A binder at this site on thiamine-phosphate pyrophosphorylase from Actinomycetes faces a mixed, largely helical surface. A tryptophan and several leucines lie among acidic and basic side chains, so the binder must cover hydrophobic groups while leaving polar ones with water or a partner. The structures and binding effects described here all come from computed models, and none has been measured.

The target sequence is: MLELTCAVAEAVHAARPATRVLVDDRPDVAWAARSRGAAVHGVHLGQDDLPVADARALLGPEAIVGLTTGTPELVRAAEAQRDLLDYIGAGPYRRTPTKESGREPLGVDGYPELVAATALPIVAIGDVTCADAAALAGTGVAGVALVRAVMEAEDPGAVVREVLAGFGALPSRFPYFPVIVKYPRDDRSEKS

The starting binder, a nanobody, is: QVQLVESGGGLVQAGGSLRLSCAASGYISSIEVMGWFRQAPGKEREGVAAMTVTTGYALYADSVKGRFTISRDKGKNTVYLQMDSLKPEDTATYYCAARTKKNETHDYDHWGQGTQVTVSS

Structure prediction before any mutation:
Amino acid sequence: MLELTCAVAEAVHAARPATRVLVDDRPDVAWAARSRGAAVHGVHLGQDDLPVADARALLGPEAIVGLTTGTPELVRAAEAQRDLLDYIGAGPYRRTPTKESGREPLGVDGYPELVAATALPIVAIGDVTCADAAALAGTGVAGVALVRAVMEAEDPGAVVREVLAGFGALPSRFPYFPVIVKYPRDDRSEKS
Amino acid sequence: QVQLVESGGGLVQAGGSLRLSCAASGYISSIEVMGWFRQAPGKEREGVAAMTVTTGYALYADSVKGRFTISRDKGKNTVYLQMDSLKPEDTATYYCAARTKKNETHDYDHWGQGTQVTVSS
Repeated sequence: MLELTCAVAEAVHAARPATRVLVDDRPDVAWAARSRGAAVHGVHLGQDDLPVADARALLGPEAIVGLTTGTPELVRAAEAQRDLLDYIGAGPYRRTPTKESGREPLGVDGYPELVAATALPIVAIGDVTCADAAALAGTGVAGVALVRAVMEAEDPGAVVREVLAGFGALPSRFPYFPVIVKYPRDDRSEKS
Repeated sequence: QVQLVESGGGLVQAGGSLRLSCAASGYISSIEVMGWFRQAPGKEREGVAAMTVTTGYALYADSVKGRFTISRDKGKNTVYLQMDSLKPEDTATYYCAARTKKNETHDYDHWGQGTQVTVSS
């Protein structure tokens, strides 16, 4: 996991130095990669992962730290910690194949309430496609997570350009934040 | 300013144990994270374990999980690394390091001189 993360970070940096590389769910992997000088820029945390304050302290002031939410209650809790966060994810947008949240999908109509509850940039997550991006941009979210859509596309650059065009056409309360979320796999094969 | 002093290194047989200590002095209230790093000859320095000061949250490199434990004695401003089931590949110079709240970089800004750990087969 660590070696793959470092290799991906090196390849991304060589191809596009401006692209940010975040580690999903594993602040220990992000910490280890950064301690070896890899171009890993931060983490995206779930509610059951390391607390935001500890992740911020561990990774330092320049790391990007994001947190998954999906309800007004969770968004308000994240707003209370806004000095420690760079963005929040909100989802699931659509019912995901992985069932990680168990929450009802937000859809387009679920985001305006969440956007109103915080000054933090919101990234829509949970099986978002390129076709969804324009409708989501109108809700006030700062961005979308398209990892599955980009990974499956014949022309990933065209997908990214179309998403950016949708967001560029609308006012935003926050800096636009194109985030590439990497899924480093923990060993979740439940060893007995 | 923060000063860090390691102790407890030495020679040990494979399968054995050592406990490293790191005494912190000076502006210790500014310390946010304490960590242990190691460097074997001809290799790059690597993180071994780290602990947040506020909540005591600990994390470890995959290579040492289940064998090493980082802990802290708040009353003595000392951080420990308990090293069990030692292997020859754990042979390295071990450094204590700290990040302070006012550090504007990603890196640890205070380092000890290091203590040698040698694991014989």

Residues are numbered sequentially along each chain, without an antibody numbering scheme. Initially, the binder's CDR2 lies across target W31, D54 and L58, while CDR3 hydrogen-bonds to W31 and to the backbone of A57 and L58. Each variant is built on the current lead and compared with it.

## Variant 1: E104→F

Binder E104, in CDR3, only grazes target P61 and E62. The E104→F variant is predicted to keep the affinity of the current lead. Phenylalanine meets the same loop just as lightly, suggesting that the ring finds little to cover. The starting design remains the lead.

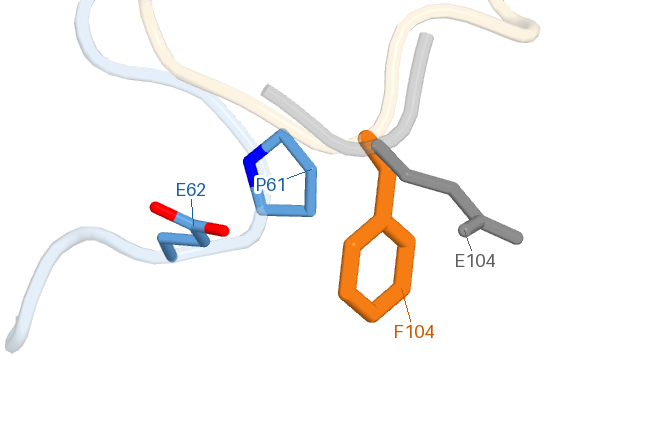
E104→F beside target P61 and E62, with the old side chain in gray, the new one in orange and target residues in blue. The close-ups each come from a single predicted structure, whose polar contacts are dashed; the description keeps to bonds found in a majority of the models.

## Variant 2: N103→S

Binder N103, also in CDR3, has no lasting contact with the target. With N103→S, modelled binding is better. Serine merely brushes target P61, but binder H106 gains hydrogen bonds to target R34 and, through its own backbone, to E62. Binder E32 loses contact with target A57. The benefit is probably indirect, with the smaller residue letting CDR3 settle differently. This variant becomes the lead.

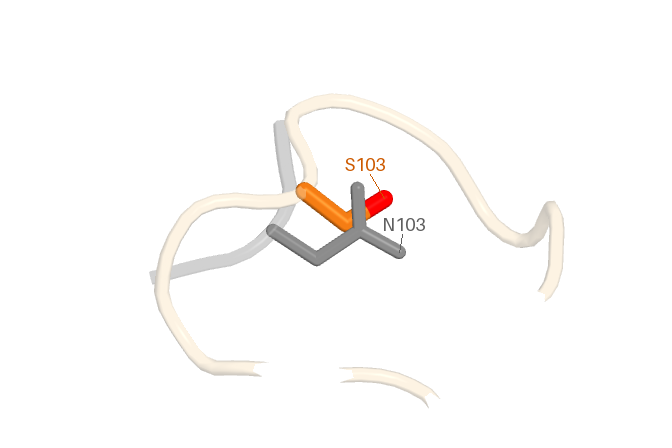
N103→S, with no target residue near enough to be drawn.

## Variant 3: Y57→F and E104→V

Binder Y57, in CDR2, rests against target L50, D54 and L58, while E104 skirts P61 and E62. Together, Y57→F and E104→V are predicted to be detrimental to binding. F57 loses contact with D54, V104 remains peripheral, and binder H106 loses its hydrogen bond to target R34 and its packing against E62. Both changes remove polar groups, but this variant cannot apportion the loss. Neither is kept.

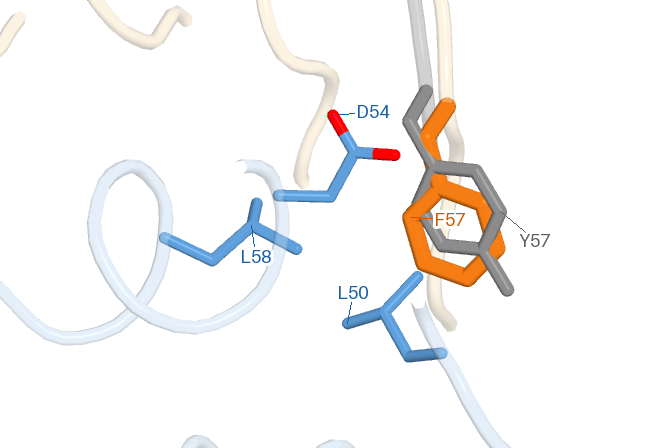
Y57→F with target L50, D54 and L58.

## Variant 4: T52→V and L59→Y

In CDR2, binder T52 touches target L58, and binder L59 lies against target D28, W31 and L58. The variant carrying T52→V and L59→Y is predicted to lose a great deal of affinity. The model no longer places the binder reliably. Tyrosine may crowd the leucine's space, or the threonine hydroxyl may be missed. Both changes are dropped.

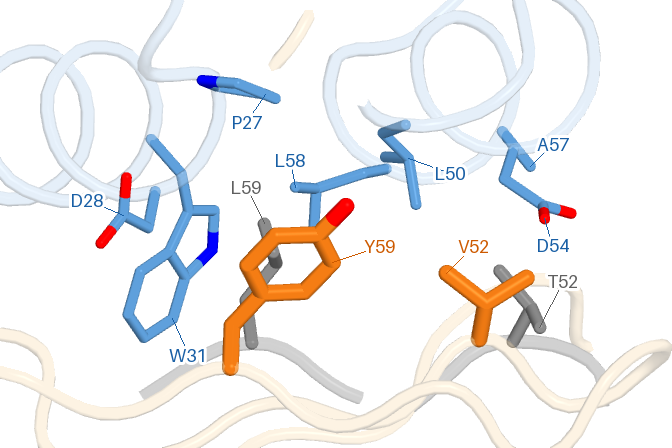
L59→Y and T52→V with target P27, D28, W31, L50, D54, A57 and L58.

## Variant 5: Y57→F

Here Y57→F is made alone, removing only the hydroxyl from the binder ring that meets target L50, D54 and L58. Computed binding is worse than the lead's. Phenylalanine retains those neighbors, so the contacts do not explain the loss. A wholly nonpolar side chain may be a poor companion for the carboxylate of D54. Tyrosine stays.

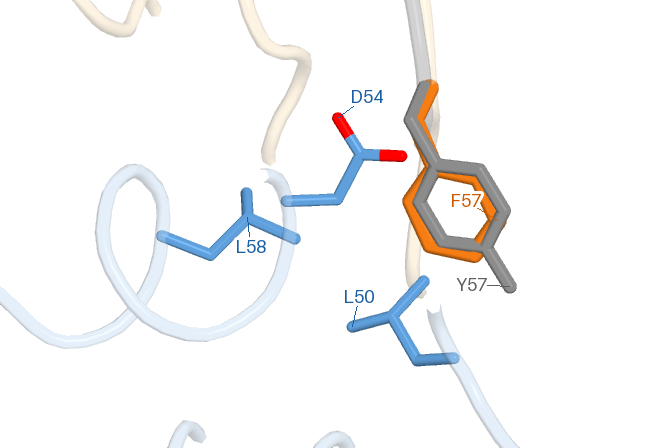
Y57→F with target L50, D54 and L58.

## Variant 6: Y108→N

Binder Y108, in CDR3, hydrogen-bonds to target W31. Applied to this binder, Y108→N is predicted to weaken binding. Asparagine makes no steady contact, and binder H106 loses its hold on target R34 and its backbone bond to E62. Binder E32 and T52 gain packing against target A57 and D54, respectively, without making up the difference. Asparagine is polar but apparently too short to replace tyrosine, which is retained.

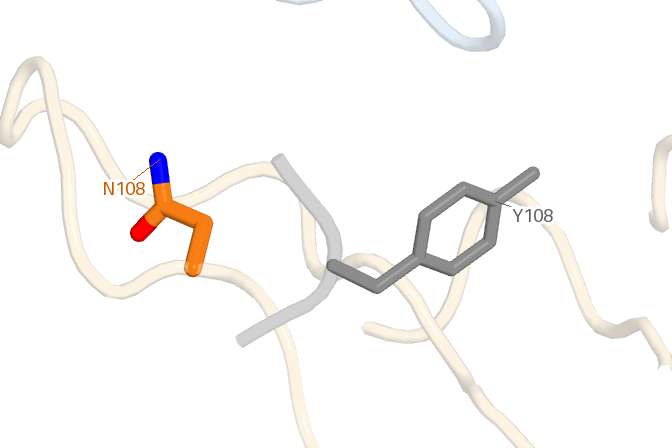
Y108→N, with the old binder laid onto the new pose and no target residue near enough to be drawn.

## Variant 7: R99→S

Binder R99, in CDR3, hydrogen-bonds to the backbone of target A57 and L58, where a helix ends. The R99→S variant is expected to lose much of the lead's affinity. No dependable binding arrangement emerges. Helix ends expose carbonyl oxygens that suit arginine's long, positively charged donor, and serine probably cannot reach them. The lead is unchanged.

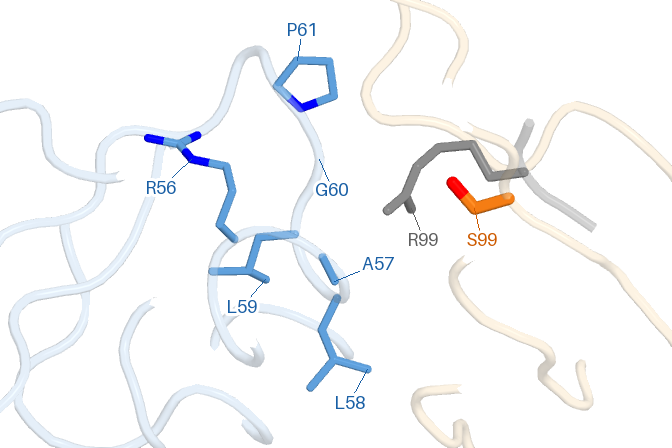
R99→S with target R56, A57, L58, L59, G60 and P61.

## Variant 8: R99→N

R99→N offers an amide in place of the binder arginine that bonds to the backbone of target A57 and L58. Modelled binding is far worse, and the binder's position is uncertain. Asparagine can donate hydrogen bonds, so that ability alone seems insufficient without arginine's length or charge. The change is discarded.

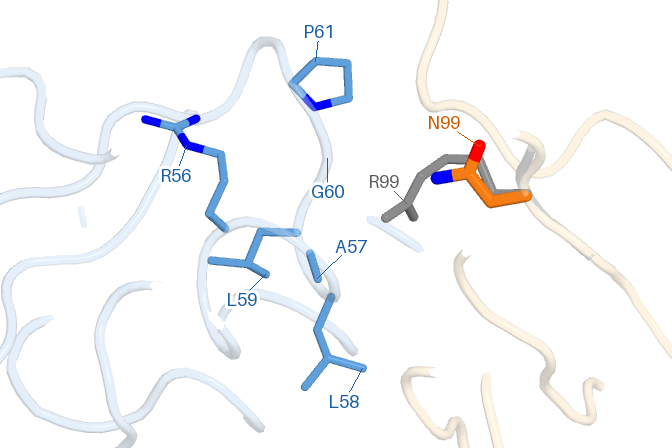
R99→N laid onto the earlier design's pose, with target R56, A57, L58, L59, G60 and P61.

## Variant 9: L59→F and H106→V

Binder L59 contacts target D28, W31 and L58, while binder H106 packs against and hydrogen-bonds to target R34 and E62. Combined, L59→F and H106→V are predicted to be severely detrimental. The model finds no convincing complex. A rigid ring may fit poorly at 59, and valine cannot supply histidine's side-chain hydrogen bonds. Either could be responsible, and neither is kept.

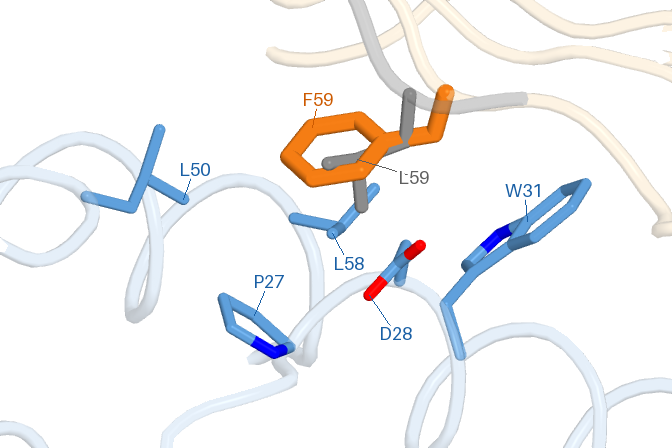
L59→F with target P27, D28, W31, L50 and L58.

## Variant 10: L59→N

L59→N puts a polar side chain of similar size where binder leucine meets target D28, W31 and L58. The variant is predicted to suffer a large loss of affinity, and its placement is unresolved. Burying an amide against tryptophan and leucine would sacrifice hydrophobic contact and strip water from a polar group. With the aromatic variants, this suggests a need for a nonpolar residue of about leucine's shape. Leucine stays.

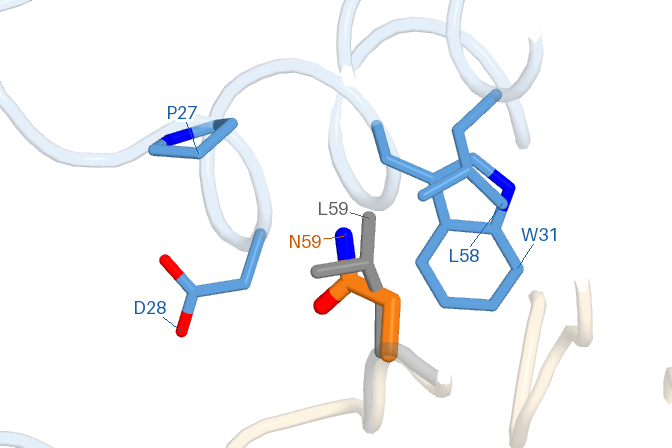
L59→N laid onto the earlier design's pose, with target P27, D28, W31 and L58.

## Variant 11: T55→K

Binder T55, in CDR2, sits against target D54 and hydrogen-bonds to it. With T55→K, computed binding is worse. Lysine makes only glancing contact with D54, and the hydrogen bond disappears. Opposite charges do not guarantee a salt bridge: the short hydroxyl appears well placed, whereas a long, flexible amine may overshoot. Threonine is retained.

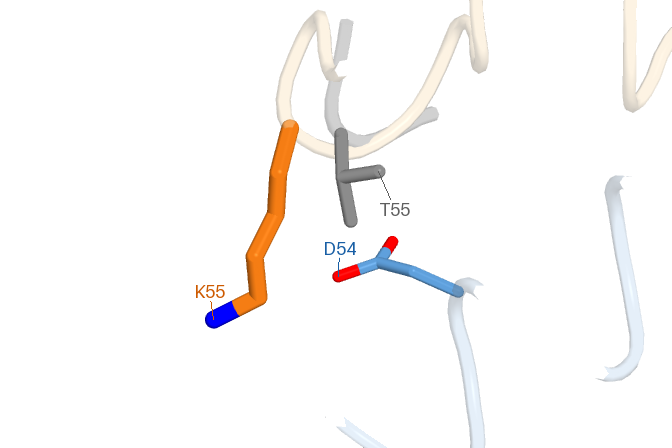
T55→K with target D54.

## Variant 12: R99→V

R99→V places a branched hydrocarbon where the binder hydrogen-bonds to the backbone of target A57 and L58. The change is predicted to be highly detrimental, and the model settles on no trustworthy arrangement. Valine has no side-chain donor. Like serine and asparagine, it is short and uncharged, which supports the inference that reach, charge or both matter here. Arginine stays.

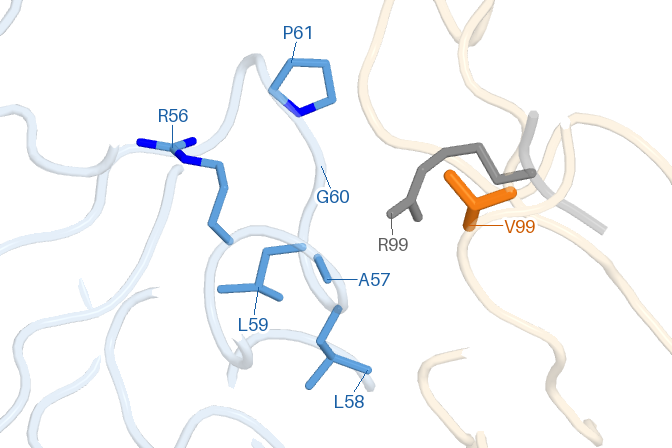
R99→V with target R56, A57, L58, L59, G60 and P61.

## Variant 13: T105→W

Binder T105, in CDR3, lightly touches target P61 and E62. The T105→W variant is predicted to lose affinity. Tryptophan only skims E62, while binder R99 loses its bond to the target L58 backbone, and binder H106 loses its bond to R34 and its backbone bond to E62. The bulky ring probably displaces the loop. It is not carried forward.

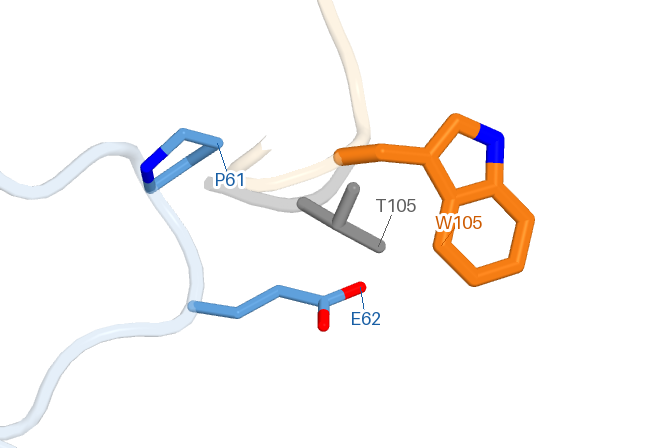
T105→W with target P61 and E62.

## Variant 14: M34→A and E104→K

Binder M34, in CDR1, makes no persistent target contact, and E104 lies at the fringe of target P61 and E62. With M34→A and E104→K, modelled binding is better. The contacts offer no explanation: A34 stays off the target, K104 remains marginal, and binder Y57 loses contact with target L58. Lysine may suit the nearby acidic E62, or alanine may alter packing beneath the binder's loops. The effects cannot be separated, and both changes enter the lead.

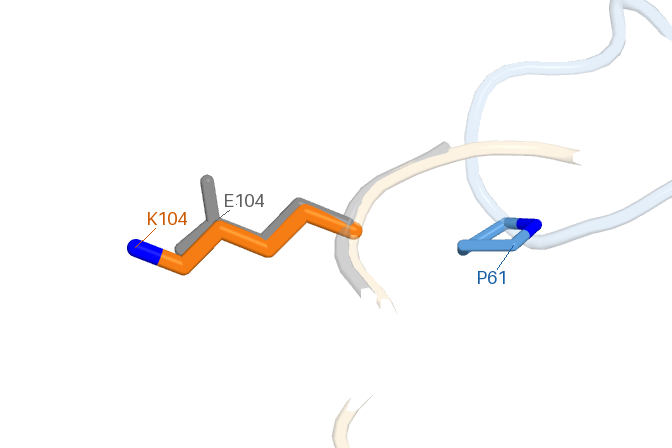
E104→K with target P61.

## Variant 15: T52→H

Binder T52 lies against target L58. Applied to the current lead, T52→H is predicted to be beneficial for binding. Histidine keeps that contact, extends to target A57 and hydrogen-bonds to D54, while binder T55 gains packing against D54. The imidazole seems to suit this mixed patch by offering a flat face to nonpolar groups and a donor to the carboxylate. This variant becomes the lead.

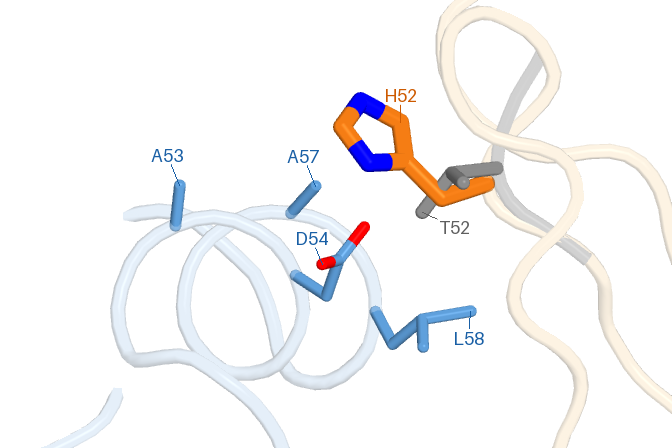
T52→H with target A53, D54, A57 and L58.

## Variant 16: Y57→Q and S103→K

Binder Y57 now contacts target L50, P51 and D54, and S103 brushes P61. The variant with Y57→Q and S103→K is expected to have about the lead's affinity. Glutamine keeps L50 and D54 but loses P51, and lysine stays at the edge of P61. An aromatic ring appears dispensable at 57, although the two changes could offset each other. Neither is adopted.

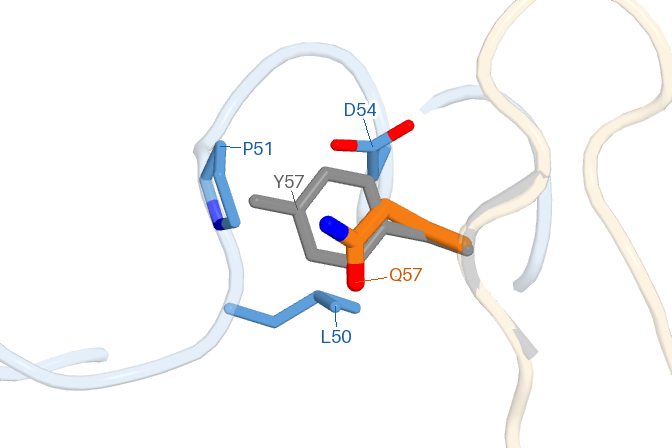
Y57→Q with target L50, P51 and D54.

## Variant 17: Y57→R

Y57→R replaces the binder ring lying against target L50, P51 and D54 with a long, basic side chain. Computed binding is about equivalent. Arginine covers the same residues without forming a salt bridge to D54. Tyrosine, glutamine and arginine all pair a carbon surface with a polar tip, which phenylalanine lacks, and that may be what this position favors. The lead keeps tyrosine.

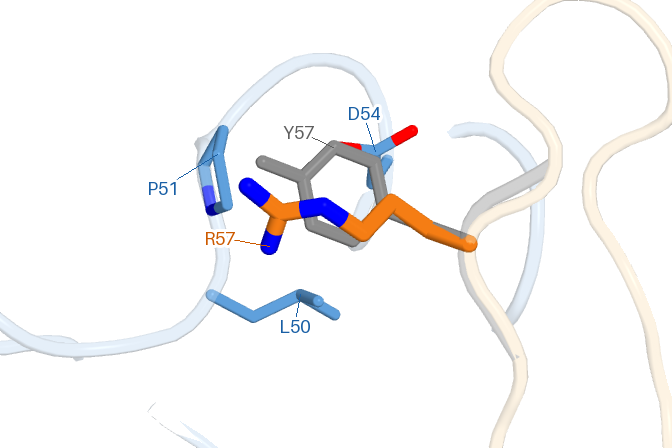
Y57→R with target L50, P51 and D54.

## What the target asks of a binder

The best design carries M34→A, T52→H, N103→S and E104→K. It is predicted to bind far better than the starting nanobody, and its interface is modelled with confidence.

Its sequence is: QVQLVESGGGLVQAGGSLRLSCAASGYISSIEVAGWFRQAPGKEREGVAAMHVTTGYALYADSVKGRFTISRDKGKNTVYLQMDSLKPEDTATYYCAARTKKSKTHDYDHWGQGTQVTVSS

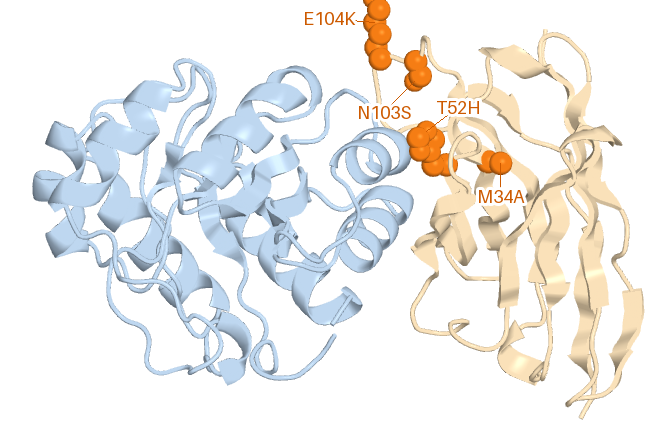
The final complex, with the target in pale blue, the binder in pale orange and side chains that differ from the start as orange spheres.

The predictions depend most strongly on binder R99, a long, charged donor to the backbone of target A57 and L58, and binder L59, an aliphatic side chain against target P27, D28, W31 and L58. Around target D54, they favor histidine at binder 52, a short hydroxyl at 55 and a sizable side chain with a polar tip at 57. In CDR3, they favor Y108 reaching target W31, and serine over asparagine at 103, apparently helping H106 engage target R34 and E62. The binder's framework D62 and K65 form salt bridges with target R26 and D28, respectively, though no variant tests them.

The predictions disfavor short residues at binder 99 or 108, asparagine at 59, lysine at 55, phenylalanine at 57 and tryptophan at 105. Aromatic residues at 59 are also suspect, although they appear only alongside other changes. Overall, the models favor covering the target's hydrophobic patch while placing donors within reach of its acidic groups and exposed backbone.